The target is RNA polymerase sigma-70 factor from Sinomicrobium sp. N-1-3-6.

Target sequence: MRETVSTGSEQDYFTITARSFSQLYENYWKQVFGICYHYTGDTAVAQELTQNIFESLWKRRRTLQIMGEVKKYLFKAAKLAVNEYFRNKYLHQEHLKALETVPADINDTEEKVHYDQLTEEIEQLLARMPEKTQEIYNLKYEQGAPQKEIAKSMDISEKAVEYHLHKATRFLRLHLVDFR

Starting minibinder: MSDEEQERLIRELARQRGVELDEDDVELIRSMARRLARKEGVEVNPETVIRAFRIIYNILFRREERRARRRR

Structure prediction before any mutation:
């Protein structure tokens, strides 16, 4: 079984194995959670959506074809999961009461504390960035503005917007991904 | 910790939670345990296996188990 191979020549797709899944999870779960939390504002919902994404990835590993960068697949999956959550929320409002109550079969206080701490860390790290970088990050990821519109509103080039987003993402990655 | 010891612990943890694991699930948990151990600069030990099990259990089994139990 071939693990991660990306050549861009033939079938350029990513293969999910125990090893690649473990690596994907470690590398990206915080960012997937961050996207889900950004849109829902609810730690428990964001945790559930994040877990569903990775569960689906593992369960469908033998039939799933991920073309291109797996990071982009995961981020798209996060946005789709958020959209589906809100669609279901509005279609089945009587079920909203049950979903607002976190399932308590297993009260995993350690895991809940972990996600709450991550959310707080993201907010604290964002506050430490230069003001322009913070504003561009918020427009992109909190408000969903396209880079072209961010560039126009900030009176800078699209390349400058990309530069700021890269710096913000790299800063978050360096300080959130604690390999200790 | 040997591979057999890791698998034995993993299956015991699963039994305690009422979950059956296939061989791919066991290998996934072992792979996660190796990553956690490497991140901490230690060899795989019971603590890393237990943490790996918890991570994978919450991803794959906690939600599915609840759905199966609630219906029907």
């Amino acid at each position: 079984m071939r693990e991660t191979v990306s050549t861009g020549s033939e079938q350029d797709y990513f293969t999910i194995t125990a090893r690649s899944f473990s690596q994907l999870y470690e590398n990206y779960w915080k960012q997937v959670f961050g996207i889900c939390y950004h849109y829902t504002g609810d730690t428990a919902v964001a945790q559930e959506l994040t877990q569903n994404i990775f569960e689906s990835l593992w369960k469908r590993r033998r039939t799933l074809q991920i073309m291109g960068e797996v990071k982009k697949y995961l981020f798209k999956a996060a946005k789709l999961a958020v959209n589906e959550y809100f669609r279901n929320k509005y279609l089945h409002q009587e079920h909203l009461k049950a979903l607002e109550t976190v399932p308590a079969d297993i009260n995993d206080t350690e895991e809940k504390v972990h996600y709450d701490q991550l959310t707080e860390e993201i907010e604290q790290l964002l506050a430490r960035m230069p003001e322009k970088t913070q504003e561009i990050y918020n427009l992109k990821y909190e408000q969903g503005a396209p880079q072209k519109e961010i560039a126009k509103s900030m009176d800078i080039s699209e390349k400058a917007v990309e530069y700021h987003l890269h710096k913000a993402t790299r800063f978050l990655r360096l300080h959130l991904v604690d390999f200790r | 910790m040997s591979d057999e010891e890791q698998e034995r612990l993993i299956r015991e943890l699963a039994r305690q939670r009422g979950v059956e694991l296939d061989e791919d699930d066991v290998e996934l948990i072992r792979s996660m345990a190796r990553r956690l151990a490497r991140k901490e600069g230690v060899e795989v030990n019971p603590e890393t296996v237990i943490r790996a099990f918890r991570i994978i259990y919450n991803i794959l089994f906690r939600r599915e188990e609840r759905r199966a139990r609630r219906r029907r």

Every structure and binding effect here is computed, not measured.

Q: If we introduce R35->V + R70->A, should we expect the binder to improve?

A: Yes, a large improvement is predicted, and this variant becomes the template, the design that further mutations build on. The starting binder has no reliable placement. Now V35, in its second helix, rests against target S22 and E26, while A70 makes no lasting contact. A compact side chain may fit there better than arginine, but neither mutation is tested alone.

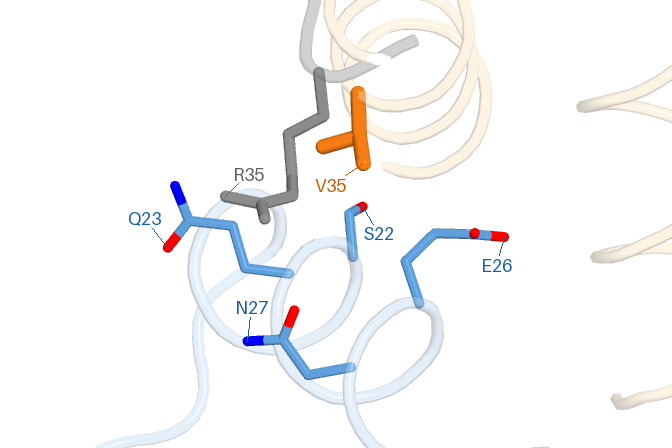
R35->V beside target S22, Q23, E26 and N27, with the old side chain gray, the new one orange and target residues blue. Here and below, any dashes link polar atoms that lie close in one sampled model; the text counts only contacts that most of the models share.

Q: Briefly: R17->N + L28->M + L60->N and binding?

A: The prediction is severe impairment, with no dependable pose. In the template, R17 has no stable partner, L28 lies against target A18, F21 and W58, and L60 against target E55 and W58. Disturbing this largely hydrophobic packing may be the cost.

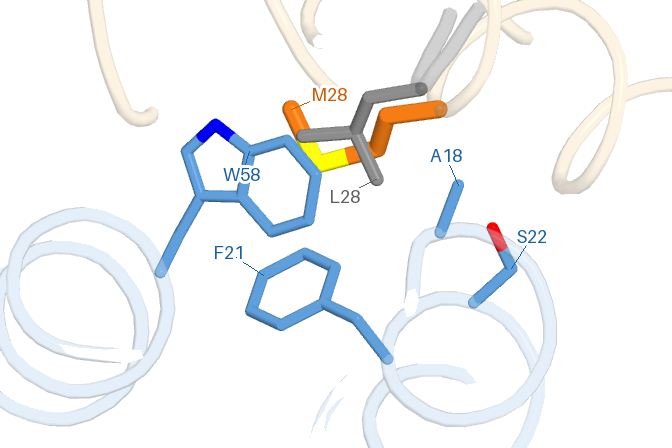
L28->M with target A18, F21, S22 and W58.

Q: Would you keep the R72->Q variant or drop it?

A: Drop it; predicted binding suffers badly and the placement becomes uncertain. R72 ends the binder chain and has no regular contact with the target, so contacts do not explain this.

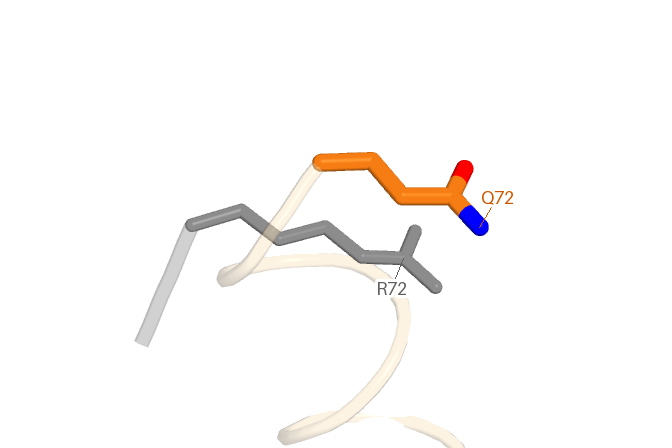
R72->Q overlaid on the template's pose, with no target residue near enough to draw.

Q: Consider Q16->E. Does it raise, lower, or preserve binding to the target?

A: It raises predicted binding and becomes the template. Neither side chain, in the first helix, holds a target contact. The pose shifts: binder N58 loses a hydrogen bond to target E111, and binder R62 loses a salt bridge to target E48 and a hydrogen bond to Q51. These losses leave the gain unexplained.

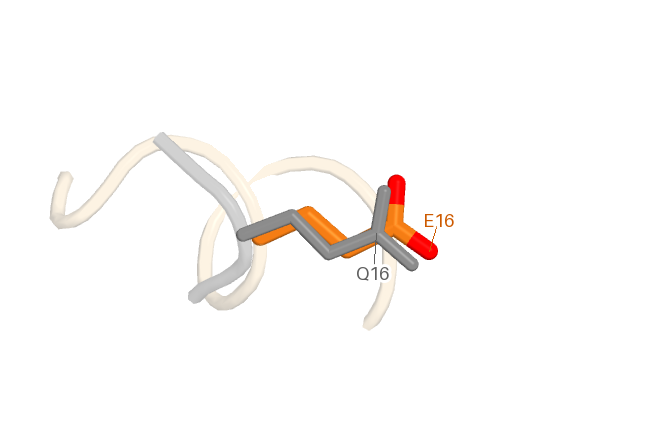
Q16->E, with no target residue in drawing range.

Q: If we introduce R54->Q, should we expect the binder to improve?

A: No, expect a decline, so the template stays. The pose moves, but this third-helix position has no consistent partner before or after. Removing a positive charge could matter, though no contact shows how.

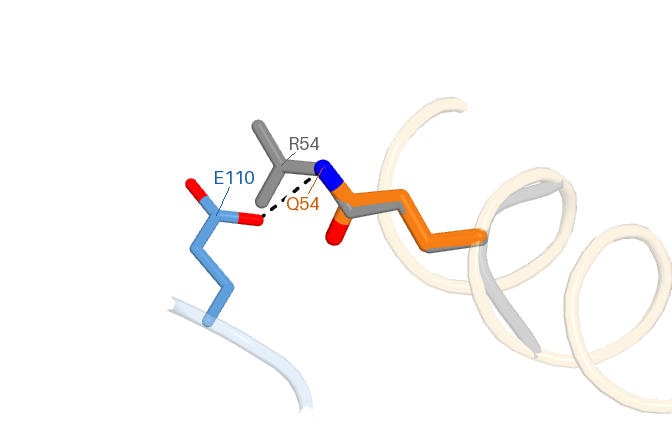
R54->Q near target E110, with the old binder overlaid on the new pose.

Q: Briefly: M32->Y and binding?

A: It improves predicted binding and is carried forward. Like methionine, tyrosine sits against target S22 and Y25, with a backbone hydrogen bond to S22. It also reaches target E26, adding packing and a hydrogen bond, plausibly the benefit of a ring tipped with a hydroxyl.

Elsewhere, binder R17 gains a salt bridge to target E149, and binder K39 and R51 meet target E26 and Q143, respectively. Binder L36 leaves target E26, and binder I59 leaves target F21.

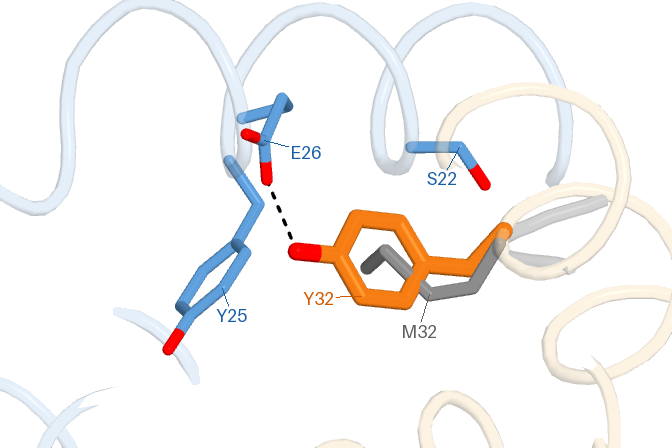
M32->Y with target S22, Y25 and E26, the old binder overlaid on the new pose.

Q: Would you keep the S31->A variant or drop it?

A: Drop it; predicted binding falls sharply, and no trustworthy pose remains. Binder S31 nestles against target A18 and hydrogen-bonds to its backbone and to target S22. Alanine lacks the hydroxyl, suggesting that a small polar group suits this spot.

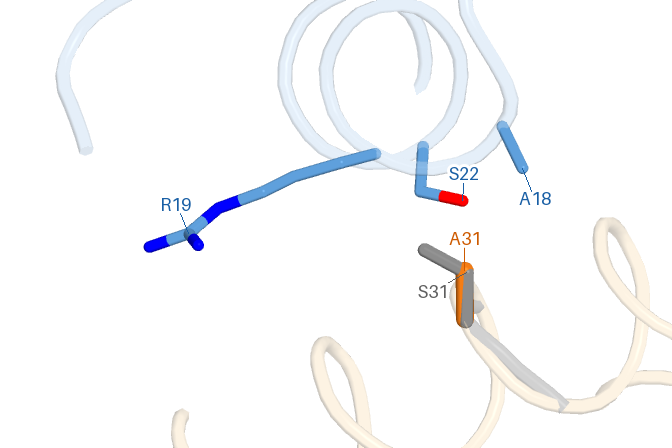
S31->A overlaid on the template's pose, with target A18, R19 and S22.

Q: Consider R54->Q on the current template. Does it raise, lower, or preserve binding?

A: It lowers predicted binding and is discarded. Here binder R54 lies along target G144 and A145 and forms a salt bridge with E149. Glutamine keeps A145 but offers E149 only a hydrogen bond. Lost charge pairing may contribute, although this mutation also hurt when there was no bridge to lose.

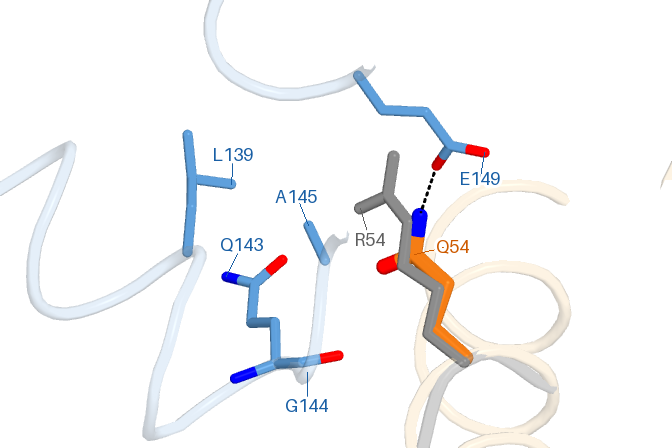
R54->Q with target L139, Q143, G144, A145 and E149.

Q: If we introduce E27->L + L28->K, should we expect the binder to improve?

A: No, expect a steep decline; the template stands. Binder E27 had touched target A18, and L28 the A18, F21 and W58 patch. The binder now sits differently: L27 grazes target E111 and Y115, while K28 meets Y115 and hydrogen-bonds to the F179 backbone. A charged lysine probably suits the original hydrophobic patch poorly.

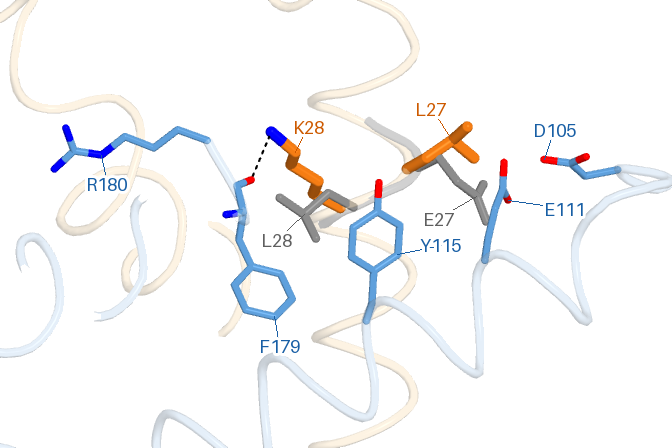
E27->L + L28->K with target D105, E111, Y115, F179 and R180, the old binder overlaid on the new pose.

Q: Briefly: S31->N + N58->T and binding?

A: Predicted binding is greatly impaired, so both are left behind. Binder N31 touches target A18 and R19 but lacks serine's hydrogen bonds. Binder position 58 trades packing and a hydrogen bond at the target's G144 backbone for contact with E111. Binder R17, R51 and R54 also lose target E149, Q143 and A145, respectively. New contacts, including a salt bridge from binder R54 to target E110, apparently do not compensate.

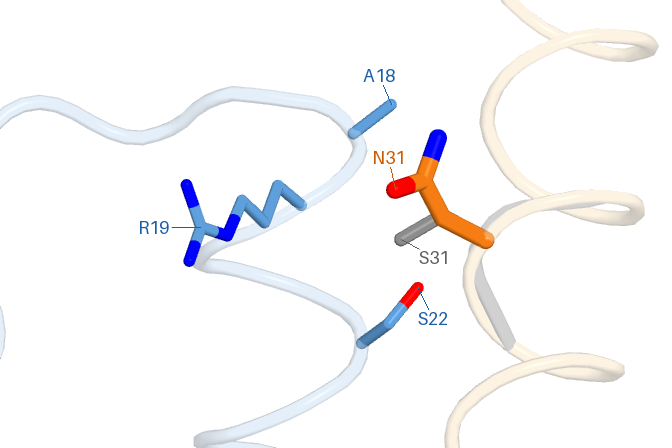
S31->N with target A18, R19 and S22, the old binder overlaid on the new pose.

Q: Would you keep the R17->Y + R38->E + R63->K variant or drop it?

A: Keep it; predicted binding improves, making it the template. Binder Y17 replaces the salt bridge to target E149 with a hydrogen bond. Position 38 has no firm partner either way, and K63 gives up arginine's hydrogen bond to target N52. Binder S31 loses both its hydrogen bonds, so these cannot be the whole reason serine is favored. The contacts neither explain the gain nor single out a mutation.

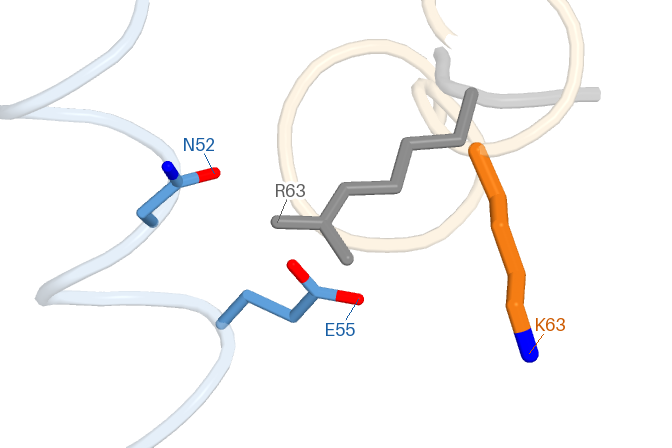
R63->K with target N52 and E55.

Q: Consider Y17->H + Y32->W. Does it raise, lower, or preserve binding?

A: It lowers predicted binding drastically, leaving the pose unresolved, and is dropped. The binder's two tyrosines had hydrogen-bonded to target E149 and E26. Both hydroxyls disappear, and tryptophan may crowd target S22 and Y25, but the effects cannot be separated.

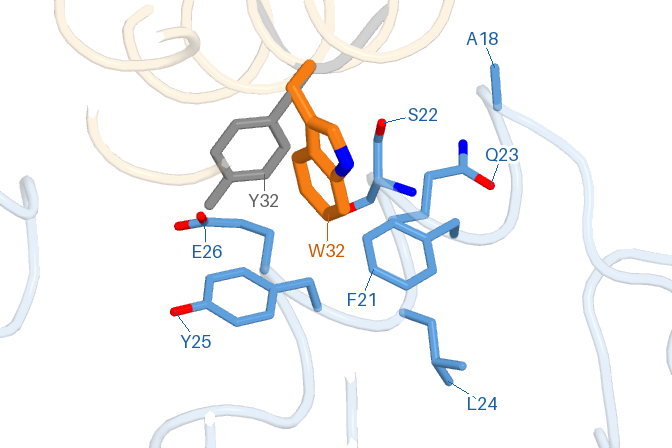
Y32->W overlaid on the template's pose, with target A18 and F21 through E26.

Q: If we introduce D24->M + L28->Y + S31->V, should we expect the binder to improve?

A: No, expect a major decline and no credible placement; the template holds. Methionine cannot replace binder D24's salt bridges to target R61 and R62. Tyrosine and valine also add bulk where L28 and S31 meet target A18. Any of these could contribute.

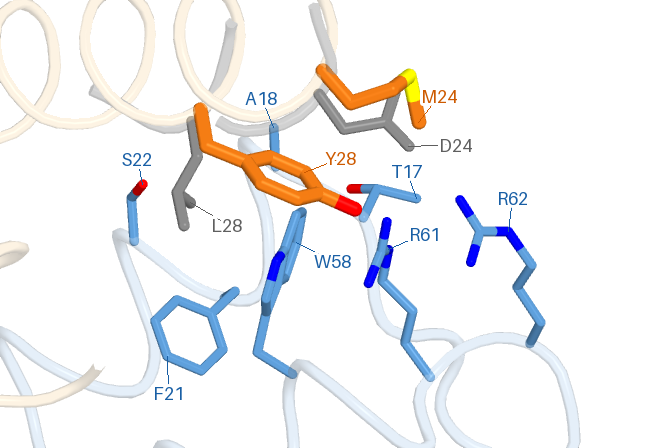
D24->M + L28->Y overlaid on the template's pose, with target T17, A18, F21, S22, W58, R61 and R62.

Q: Briefly: E27->N + I55->D + R66->H and binding?

A: A heavy loss is predicted, and none is retained. Binder position 27 still skims target A18, and position 66 loses a faint contact with target E48. Binder I55 had packed against target Y25 and Q143, which aspartate fails to do, making it the likeliest cause. Binder R54's salt bridge to target E149 and binder N58's hydrogen bond to target G144 also vanish.

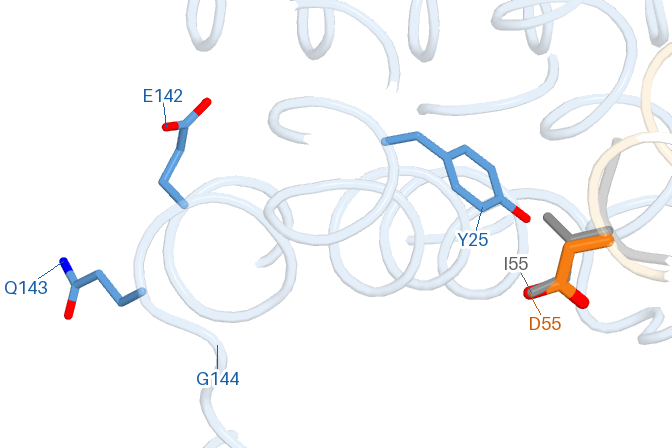
I55->D with target Y25, E142, Q143 and G144.

Q: Would you keep the D24->I + S31->A + R54->K variant or drop it?

A: Drop it; predicted binding is far weaker. In a shifted pose, binder I24 touches target W58 instead of pairing with R61 and R62, while A31 stays against target A18. Binder K54, though still positive, loses target A145 and E149, and binder N58 releases target G144. Lost salt bridges may matter, but S31->A was already damaging alone.

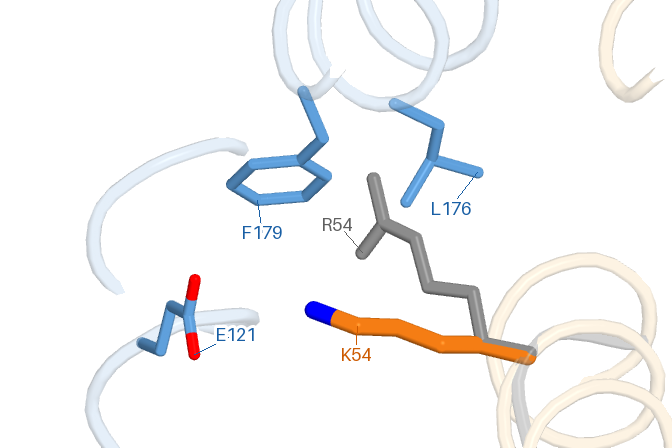
R54->K with target E121, L176 and F179, the old binder overlaid on the new pose.

Q: Consider E27->L. Does it raise, lower, or preserve binding?

A: It roughly preserves predicted binding, so the template is unchanged. Leucine makes fuller contact with target A18, while binder N58 loses its hydrogen bond to target G144. This tolerance points to L28->K as the problem in the earlier pair, although the template then differed.

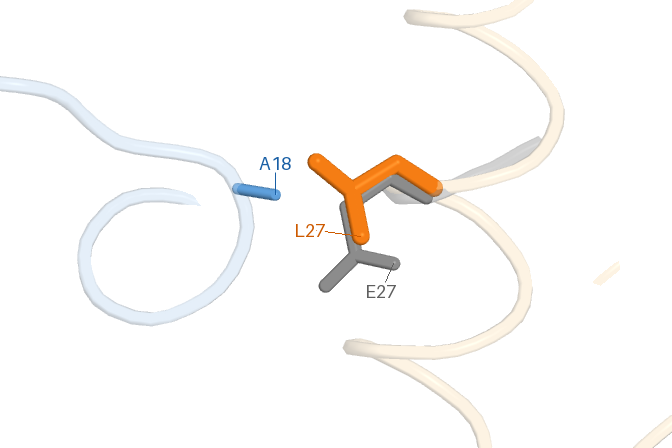
E27->L beside target A18.

Q: If we introduce L60->W, should we expect the binder to improve?

A: No, expect a large decline; leucine stays. Both side chains lie against target E55 and W58, so the partners alone give no explanation. The larger ring may simply fit poorly.

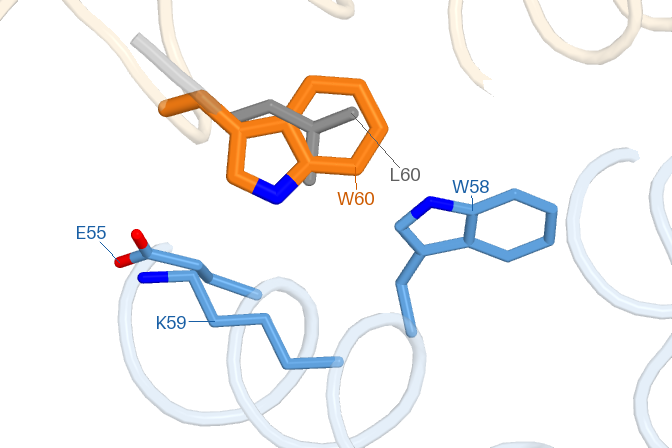
L60->W with target E55, W58 and K59.

The best design carries R35->V + R70->A + Q16->E + M32->Y + R17->Y + R38->E + R63->K. It has a confidently modelled interface and is predicted to bind far better than the start.

Final sequence: MSDEEQERLIRELAREYGVELDEDDVELIRSYARVLAEKEGVEVNPETVIRAFRIIYNILFRKEERRARARR

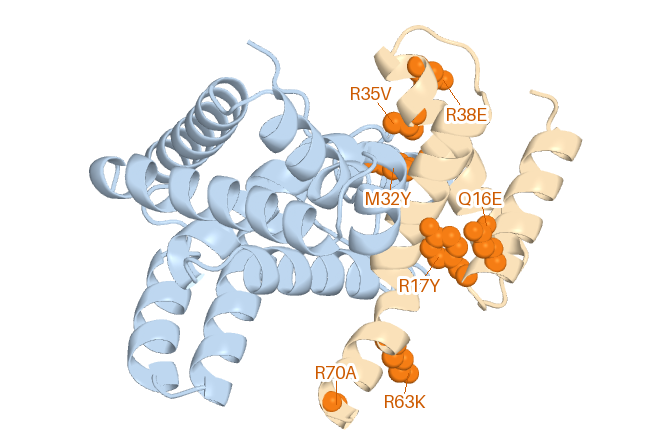
The final complex, with the target pale blue, the binder pale orange and side chains changed from the start as orange spheres.

The predictions favor a hydrophobic center: binder L28, I59 and L60 cover the target surface around F21, F54 and W58, and I55 meets target Y25 and Q143. Near target A18, S22 and E26, they favor a small serine at binder 31, tyrosine's ring and hydroxyl at 32, and probably a compact valine at 35.

Around this center, the modelled interface pairs opposite charges: binder D24 with target R61 and R62, K39 with target E26, and R54 with target E149. Binder Y17, N58 and R62 add hydrogen bonds to target E149, G144 and Q51, respectively. Several of these positions are tested only in combination, or not at all.

The predictions argue against charge at binder 28 or 55, extra bulk at 60, removing the acid at 24, and replacing S31 or R54. Position 27 tolerates leucine, but residues away from the interface, such as R72, cannot be assumed free to change.